# Reading a nanobody interface on a GIY-YIG domain protein

A methionine sits on one helix of this target, offering a flexible, nonpolar side chain beside a strand whose backbone can pair with a partner. The target is a GIY-YIG domain-containing protein from the TACK group of archaea, and variants of a nanobody were ranked against it.

Target sequence: MPYYVYIIQCEGNSFYTGYTRNLNSRMRLHLNGKGARYTKMHRPEKVVYTEELGSIAEAMKREKQIKRLTHCQKLRLAKSQTRLKQHSRKAKIYRDPAQM

Starting nanobody: QVQLQESGGGLVQAGGSLRLSCAASGRNLSTDSAGWYRQAPGKEREFVATISGGGSTNYADSVKGRFTISRDNAKNTVYLQMNSLKPEDTAVYYCAAYVIRPSTTPGSRYTITFYWGQGTQVTVSS

Here is the predicted structure of the unmutated complex.
């Protein structure tokens, strides 16, 4: 089962980076103000980047790498994901919210 | 576009009750998590209550036993019943929800967006 690294765009055009095994559960925690102090203080608006990884160790390492990026670099990373080929979107289907 | 509109705020004396409503438009949010937050001047935003798509609820300790969150799927509306109000409940109350959808963007399977209302003032006088 994969892990996900993600970037949330928050109010004030700021970014929060995290990782999770379950995007739906994690987003609920962020909404509840129990996901992170940053998203409690700066309301989340949109997930602008997701990346699937094979292990928690890979996800933790990748999260750390992304957290060191500047705002501009995170924005560029999110936009580069939209330029990935349509071919890659055919490989796997994300679990829908009803499976929770 | 999805929009959330809060209503039902106002001035009430301590010990009184108010019912807040959060009406959603632009899509049906009845299957997703929604919640209430509050913020008083000069203070950080505080979690109040949430309701999941499956109907599970969660409350901040400061409001347990006094506040009840509920949902009316037919009206696409989430409610917060606030009883036994105290002056420390004075705040702007915000409704929020998130929506997860299949993405049309290559390389991303899902789009996740948080929606926030504009807020409704609740003032509890002593």
């Amino acid at each position: 089962m994969p892990y996900y690294v993600y970037i949330i765009q928050c109010e004030g055009n700021s970014f929060y980076t995290g990782y999770t095994r379950n995007l739906n559960s994690r987003m609920r925690l962020h909404l509840n103000g129990k996901g992170a102090r940053y998203t409690k203080m700066h309301r989340p608006e949109k997930v602008v980047y997701t990346e699937e990884l094979g292990s928690i160790a890979e996800a933790m390492k990748r999260e750390k790498q992304i957290k060191r990026l500047t705002h501009c670099q995170k924005l560029r990373l999110a936009k580069s994901q939209t330029r990935l080929k349509q071919h890659s979107r055919k490989a796997k289907i994300y679990r829908d919210p009803a499976q929770m | 576009q999805v929009q959330l509109q809060e209503s039902g705020g106002g001035l009430v004396q301590a010990g009184g009750s108010l019912r807040l409503s959060c009406a959603a438009s632009g899509r049906n949010l009845s299957t997703d998590s929604a919640g209430w937050y509050r913020q008083a001047p000069g203070k950080e935003r505080e979690f109040v209550a949430t309701i999941s798509g499956g109907g599970s609820t969660n409350y901040a300790d400061s409001v347990k036993g006094r506040f009840t969150i509920s949902r009316d799927n037919a009206k696409n509306t989430v409610y917060l019943q606030m009883n036994s109000l105290k002056p420390e409940d004075t705040a702007v109350y915000y409704c929020a929800a998130y929506v997860i959808r299949p993405s049309t963007t290559p390389g991303s399977r899902y789009t996740i967006t948080f929606y926030w209302g504009q807020g409704t003032q609740v003032t509890v006088s002593s």

Every structure and outcome here came from a prediction, and none from an experiment. Numbering runs sequentially along each chain, with no antibody scheme. Each round mutated the best design so far, called the reference.

At the start, CDR3 residues Ile112 and Phe114 lay against target Met27 and paired their backbones with target Val47 and Glu45, respectively. The nanobody framework covered target Leu31, Asn32 and the loop around Arg43.

## CDR2 and the middle of CDR3

Round 1 changed serine 52 to glutamate, threonine 105 to serine and threonine 113 to lysine, which together produced no net change in predicted binding. In CDR2, Glu52 formed a salt bridge with target Arg28, where the serine had no steady partner. Ser105 stayed free, and Lys113, like the threonine, only grazed the target strand. Binder Tyr98 lost its hydrogen bond to the backbone of target Asn24, perhaps offsetting the bridge. The start remained the reference.

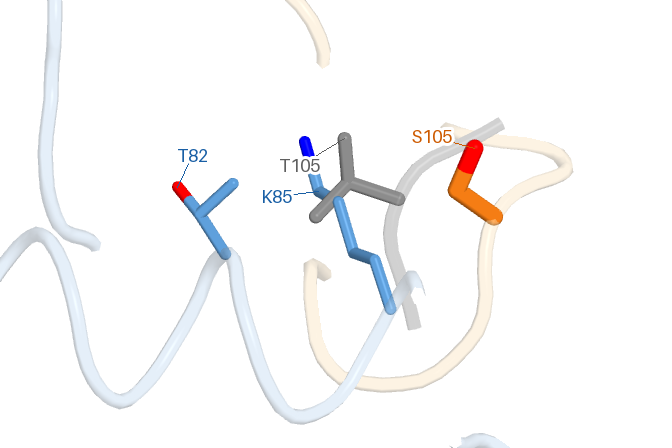
Threonine 105 to serine is shown with target Thr82 and Lys85, with the old side chain gray, the new one orange and target residues blue. Throughout, dashed lines are the polar contacts of just the one model drawn; the text goes by what most predictions agree on, which may be fewer bonds.

In round 2, the modeled interface after changing threonine 105 to histidine was plausibly as stable as before. The ring reached target Lys85, which the threonine had not, but leaning on a flexible lysine may be worth little. The mutation was not kept.

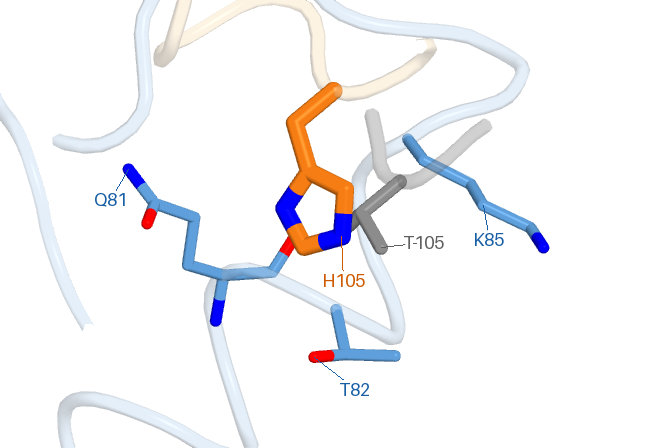
Threonine 105 to histidine is shown with target Gln81, Thr82 and Lys85, the old binder laid onto the new pose.

## The strand edge and the methionine helix

Round 3 combined serine 33 to lysine, serine 56 to aspartate and phenylalanine 114 to isoleucine, and computationally this binder bound far less favorably than the reference. It could not be placed reliably on the target. Ser33 had only brushed target Arg28 and Ser56 had been free, whereas Phe114 had nestled among target Met27, Leu31, Pro44 and Glu45. Losing that broad ring was the likeliest cause, though it was not isolated.

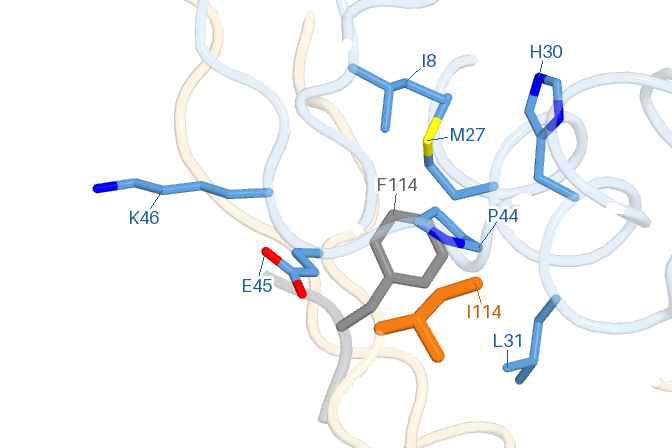
Phenylalanine 114 to isoleucine is laid onto the earlier pose, among target Met27, His30, Leu31 and Pro44.

Changing arginine 109 to isoleucine in round 4 was expected to make binding much weaker. No dependable complex emerged. This CDR3 arginine had merely grazed target Lys92, so its contacts did not explain the loss.

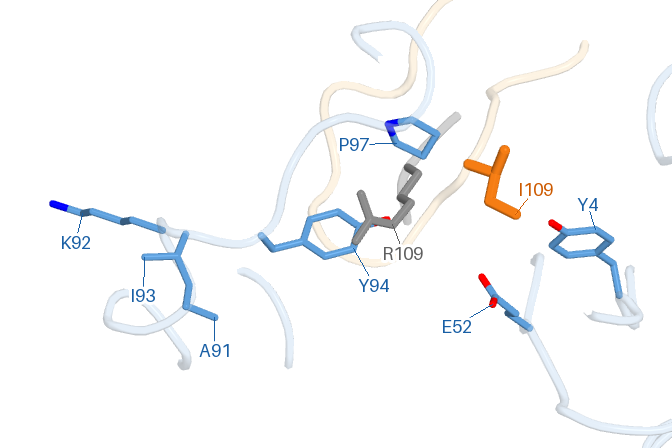
Arginine 109 to isoleucine is shown with target Tyr4, Glu52, Lys92 and Tyr94.

For round 5, modeling suggested that arginine 109 to valine, isoleucine 112 to tyrosine and phenylalanine 114 to lysine greatly loosened binding. The binder's placement was again uncertain. Lysine would bring a charge to the nonpolar patch at target Met27 and Leu31, but removing Arg109 might have sufficed, and the tyrosine's own effect could not be read.

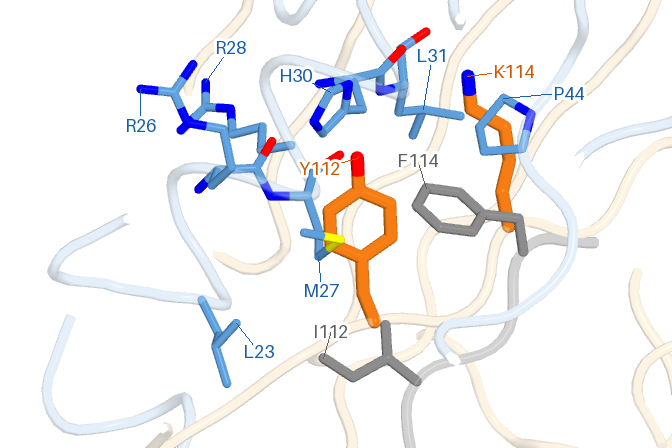
Isoleucine 112 to tyrosine and phenylalanine 114 to lysine are laid onto the earlier pose, by target Leu23, Met27, Leu31 and Pro44.

In round 6, the predicted effect of tyrosine 98 to proline, threonine 111 to isoleucine and threonine 113 to lysine was stronger binding. Tyr98 had hydrogen-bonded to target Asn24 and lain along Met27 and Arg28; the compact proline touched target Leu31 instead. Ile111 lost the threonine's faint contact with target Lys46, while Lys113 now rested against that residue.

The pose shifted, bringing binder Ile100 onto target Arg28 and pairing the backbones of framework Arg45 and target Lys40. Removing the bulky tyrosine may have allowed this resettling, but no single mutation could be credited. All three were carried into the new reference.

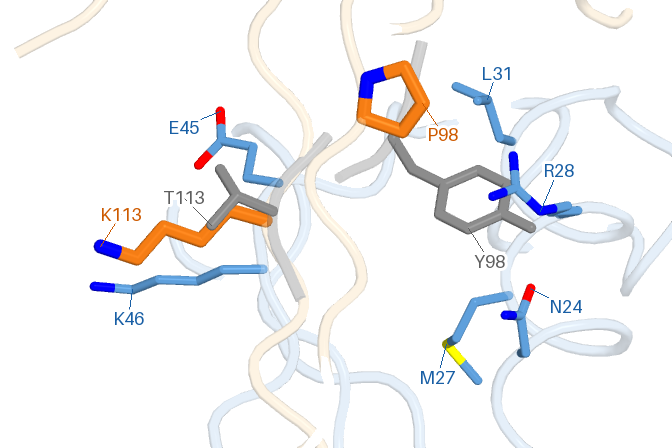
Tyrosine 98 to proline and threonine 113 to lysine are shown with target Asn24, Met27, Arg28, Leu31 and Lys46.

## The arch of CDR3

Introduced in round 7, proline 106 to glycine, arginine 109 to lysine and phenylalanine 114 to valine produced a large loss in predicted binding. No trustworthy pose remained. Valine would cover less of target Met27 and Leu31, and glycine could slacken the loop where Pro106 had met target Ser88, but neither effect could be separated from replacing Arg109.

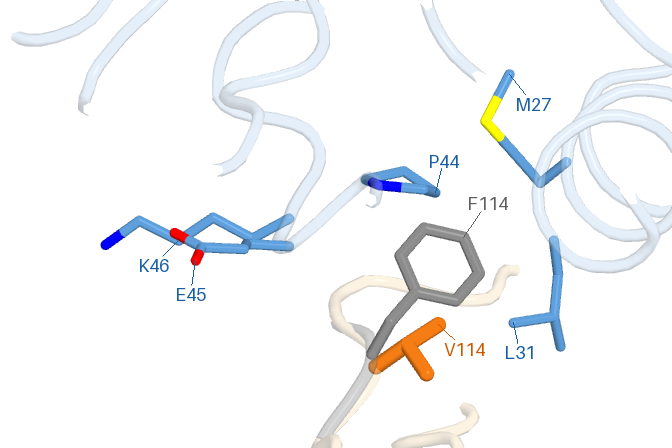
Phenylalanine 114 to valine is laid onto the earlier pose, beside target Met27, Leu31 and Pro44.

After glycine 107 to alanine, arginine 109 to phenylalanine and tyrosine 110 to phenylalanine in round 8, the interface was predicted to be far less stable. Its geometry was left unresolved. Tyr110 had rested on target Leu23, while Gly107 and Arg109 had only skimmed the region around target Thr50. Such light contacts hinted at a problem of loop shape.

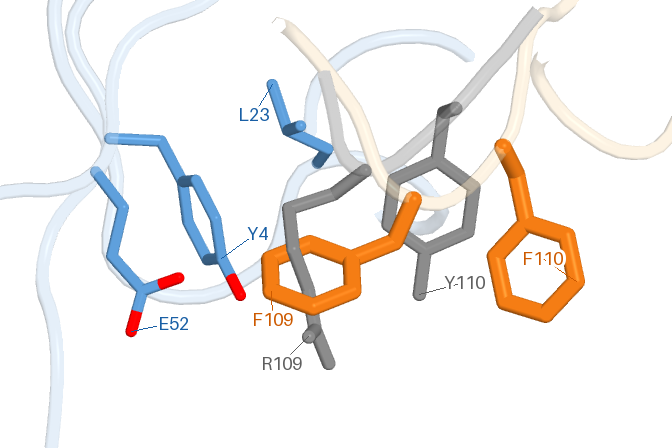
Arginine 109 and tyrosine 110, each changed to phenylalanine, are laid onto the earlier pose near target Tyr4, Leu23 and Glu52.

Computationally, the round 9 binder, carrying isoleucine 100 to proline, threonine 105 to serine and arginine 109 to lysine, bound much less favorably than the reference. It found no convincing position. Ile100 had covered target Asn24 and Arg28, and Thr105 had touched target Lys85. Proline might have distorted the backbone, or lysine might have been a poor substitute for arginine despite sharing its charge.

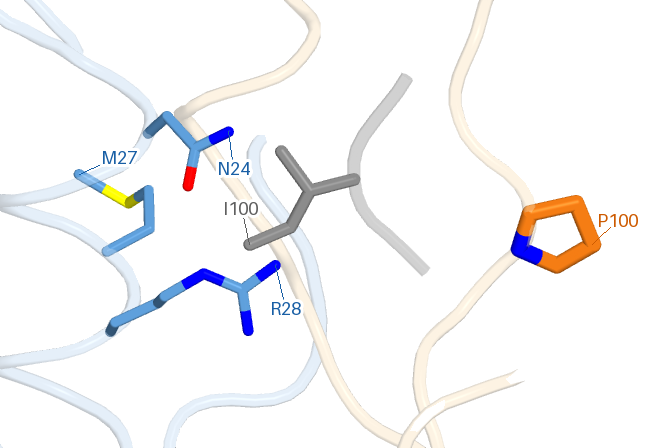
Isoleucine 100 to proline is laid onto the earlier pose, next to target Asn24, Met27 and Arg28.

In round 10, proline 106 to threonine alone was expected to make binding far weaker. The proline's contact with target Ser88 vanished, the threonine found no lasting partner, and the pose moved. That small lost contact hardly accounted for so large a drop.

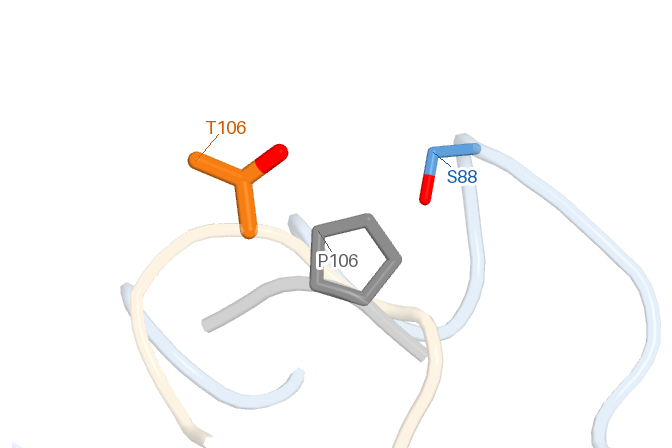
Proline 106 to threonine is shown with target Ser88.

Modeling in round 11 suggested that serine 108 to methionine loosened binding severely. The serine had sat against target Lys85, but the variant could not be docked with confidence, leaving the cause unclear. The round 6 design remained the reference.

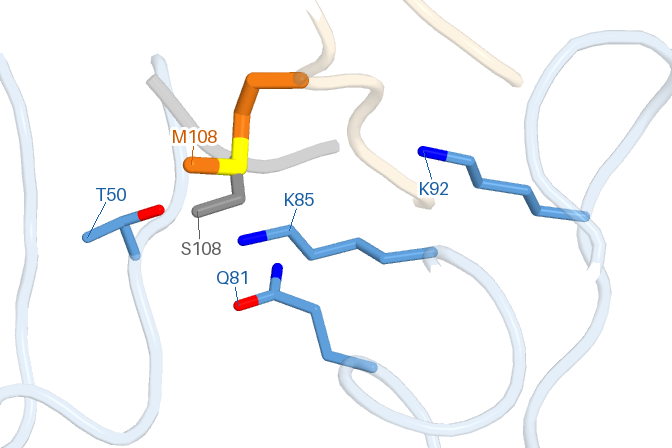
Serine 108 to methionine is shown with target Thr50, Gln81, Lys85 and Lys92.

## The helix face around target Met27

In round 12, the predicted effect of proline 98 to leucine was much stronger binding. Where proline had touched target Leu31, leucine lay against Met27 and Arg28. A branched aliphatic side chain probably suited the methionine and the arginine's hydrocarbon stem, reaching farther than proline without tyrosine's bulk.

Elsewhere, binder Phe114 gained contact with target His30 and binder Arg109 formed a salt bridge with target Glu52, while framework Arg45 gave up hydrogen bonds to the backbone of target His30, Leu31 and Lys40. The net gain belonged to this one mutation, and Leu98 entered the reference.

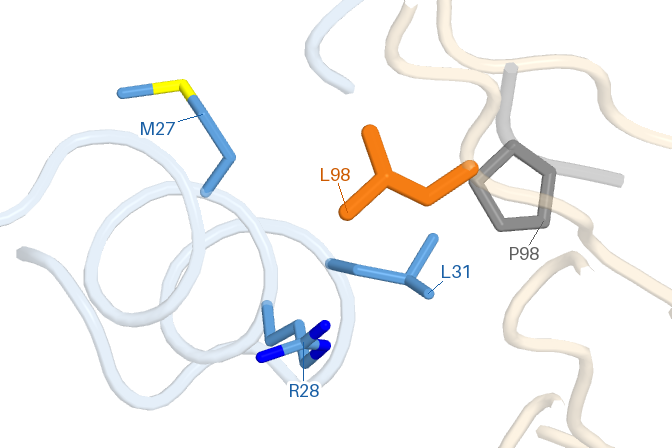
Proline 98 to leucine is shown with target Met27, Arg28 and Leu31.

Introduced in round 13, serine 108 to arginine, isoleucine 111 back to threonine and isoleucine 112 to tyrosine produced a gain in predicted binding. Ser108 had hydrogen-bonded to target Lys85; the longer arginine lay against target Val48 and Gln81, hydrogen-bonding to the valine's backbone and to the glutamine. Tyr112 kept the isoleucine's contacts with target Met27 and Val47, including the backbone pairing, and extended to Leu23 and Asn24, with a hydrogen bond to the latter. A ring with a polar tip seemed suited to this nonpolar patch edged by an amide.

Position 111 stayed out of steady contact. Binder Leu98 picked up target Leu31 and framework Trp116 settled on target Pro44, while the binder's Arg109 salt bridge disappeared. The credit could not be divided, and the triple mutant became the reference.

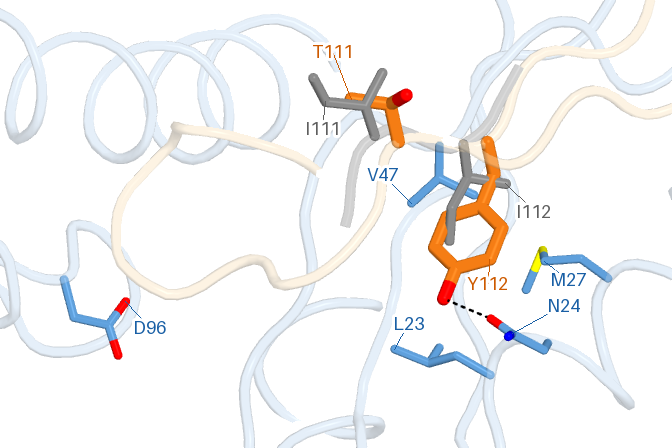
Isoleucine 112 to tyrosine and isoleucine 111 to threonine are shown with target Leu23, Asn24, Met27 and Val47.

## From target Lys85 to the strand edge

In round 14, the modeled interface after threonine 105 to leucine was plausibly as stable as before. Leucine kept the contact with target Gln81 and added Lys85. As with histidine earlier, reaching that lysine brought no evident benefit, and the reference stood.

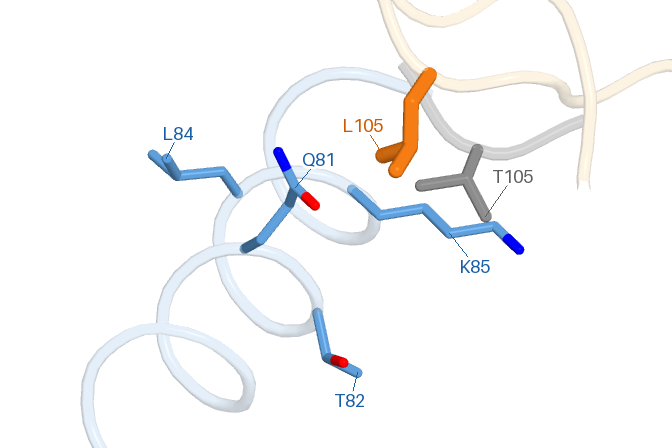
Threonine 105 to leucine is shown with target Gln81, Thr82, Leu84 and Lys85.

Round 15 combined threonine 104 to tyrosine, proline 106 to valine and arginine 108 to methionine, and computationally the variant bound comparably to the reference. Tyr104 lost the threonine's hydrogen bond to target Lys85, while Val106 rested on that lysine as proline had. Met108 exchanged the arginine's hydrogen bonds for packing against target Val47 and Thr50, perhaps an even trade. The same methionine had fared badly in round 11, so its effect apparently depended on the surrounding sequence. Nothing was carried forward.

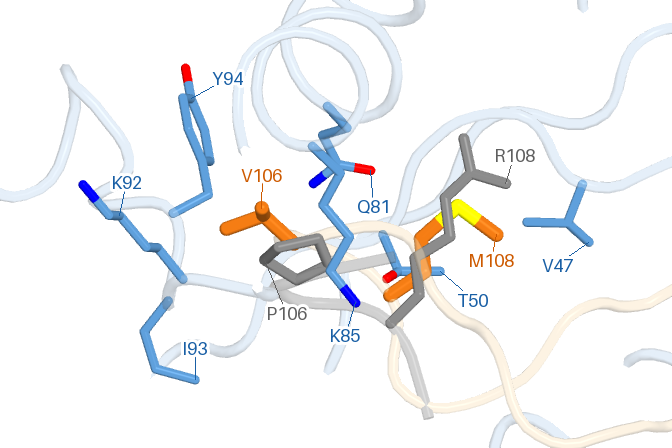
Arginine 108 to methionine and proline 106 to valine are shown with target Val47, Thr50, Gln81 and Lys85.

In round 16, proline 106 to asparagine, glycine 107 to methionine and phenylalanine 114 to glycine were together expected to make binding much weaker. No reliable arrangement was found. Glycine would leave target Met27, His30, Leu31 and Pro44 without their covering ring, although the mutations at 106 and 107 could also have disturbed the loop.

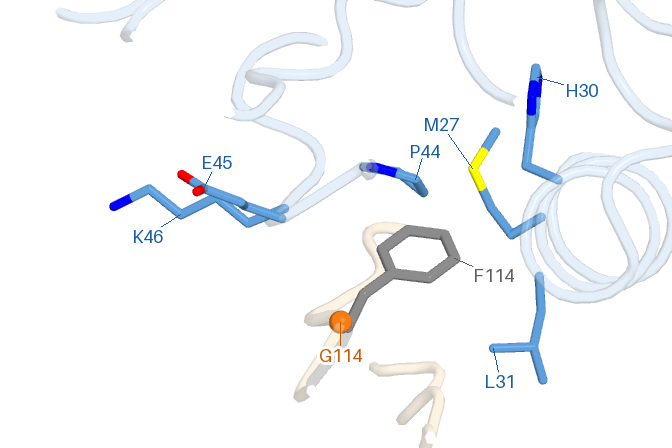
Phenylalanine 114 to glycine is laid onto the earlier pose, among target Met27, His30, Leu31 and Pro44.

The modeled complex in round 17 suggested that threonine 104 to glutamine, proline 106 to methionine and arginine 108 to phenylalanine left binding about unchanged. Gln104 hydrogen-bonded to target Lys85 through its own backbone, while Met106 only brushed that lysine. Phe108 covered target Val48 and Gln81 without the arginine's hydrogen bonds, implying that packing could serve there. The reference was retained.

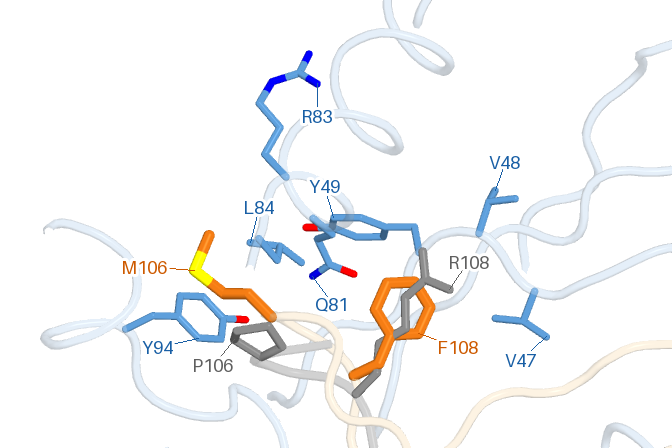
Arginine 108 to phenylalanine and proline 106 to methionine are shown with target Val48, Tyr49, Gln81 and Leu84.

In round 18, the predicted effect of proline 106 to tyrosine was binding neither stronger nor weaker. The ring added target Leu84 to the existing Lys85 contact, and binder Arg108 gained a hydrogen bond to the backbone of target Val47. Proline thus appeared dispensable in this background, despite round 10, but the tyrosine was not adopted.

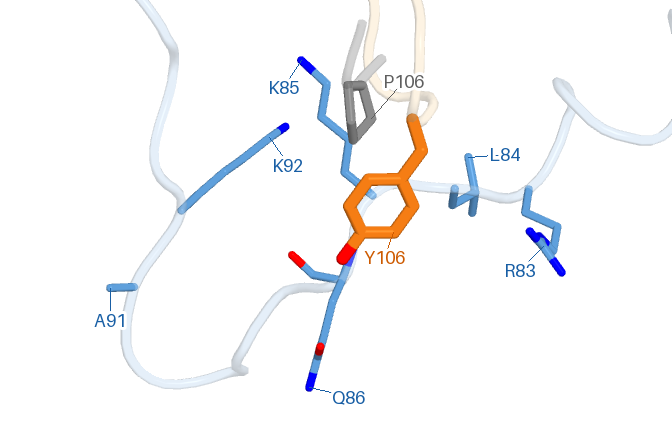
Proline 106 to tyrosine is shown with target Arg83, Leu84, Lys85 and Gln86.

## The whole interface

The round 13 design was the best overall, with predicted binding far better than the start's and a confidently modeled interface. It differed from the start by Leu98, Arg108, Tyr112 and Lys113.

Its sequence: QVQLQESGGGLVQAGGSLRLSCAASGRNLSTDSAGWYRQAPGKEREFVATISGGGSTNYADSVKGRFTISRDNAKNTVYLQMNSLKPEDTAVYYCAALVIRPSTTPGRRYTYKFYWGQGTQVTVSS

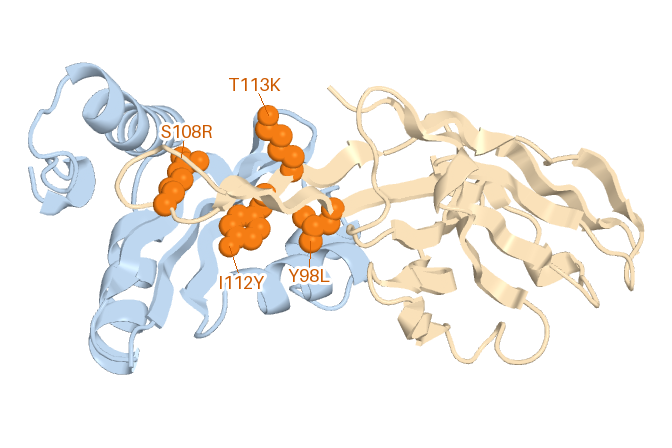
The whole final complex is shown with the target pale blue, the binder pale orange and the side chains that differ from the start as orange spheres.

The predictions favored a binder that surrounded target Met27 with nonpolar side chains while pairing its backbone with target Glu45 and Val47. Leucine at binder position 98 had the clearest support. Tyrosine at 112 and lysine at 113 were favored only as parts of combinations, and every variant lacking Phe114 fell sharply, though each carried other mutations too. Framework Tyr37, Phe47, Arg45 and Trp116 completed the surface over target Leu31, Asn32, Arg43 and Pro44.

At binder position 108, the best background accommodated a large side chain reaching the target strand, whether arginine, methionine or phenylalanine. Extra bulk at 104 to 106 brought no computed gain. The predictions argued against shrinking or charging position 114, and against replacing Arg109, which was costly even alone despite its sparse contacts. They also favored rechecking positions 106 and 108 whenever neighboring residues changed, since tolerance there appeared to depend on the rest of CDR3.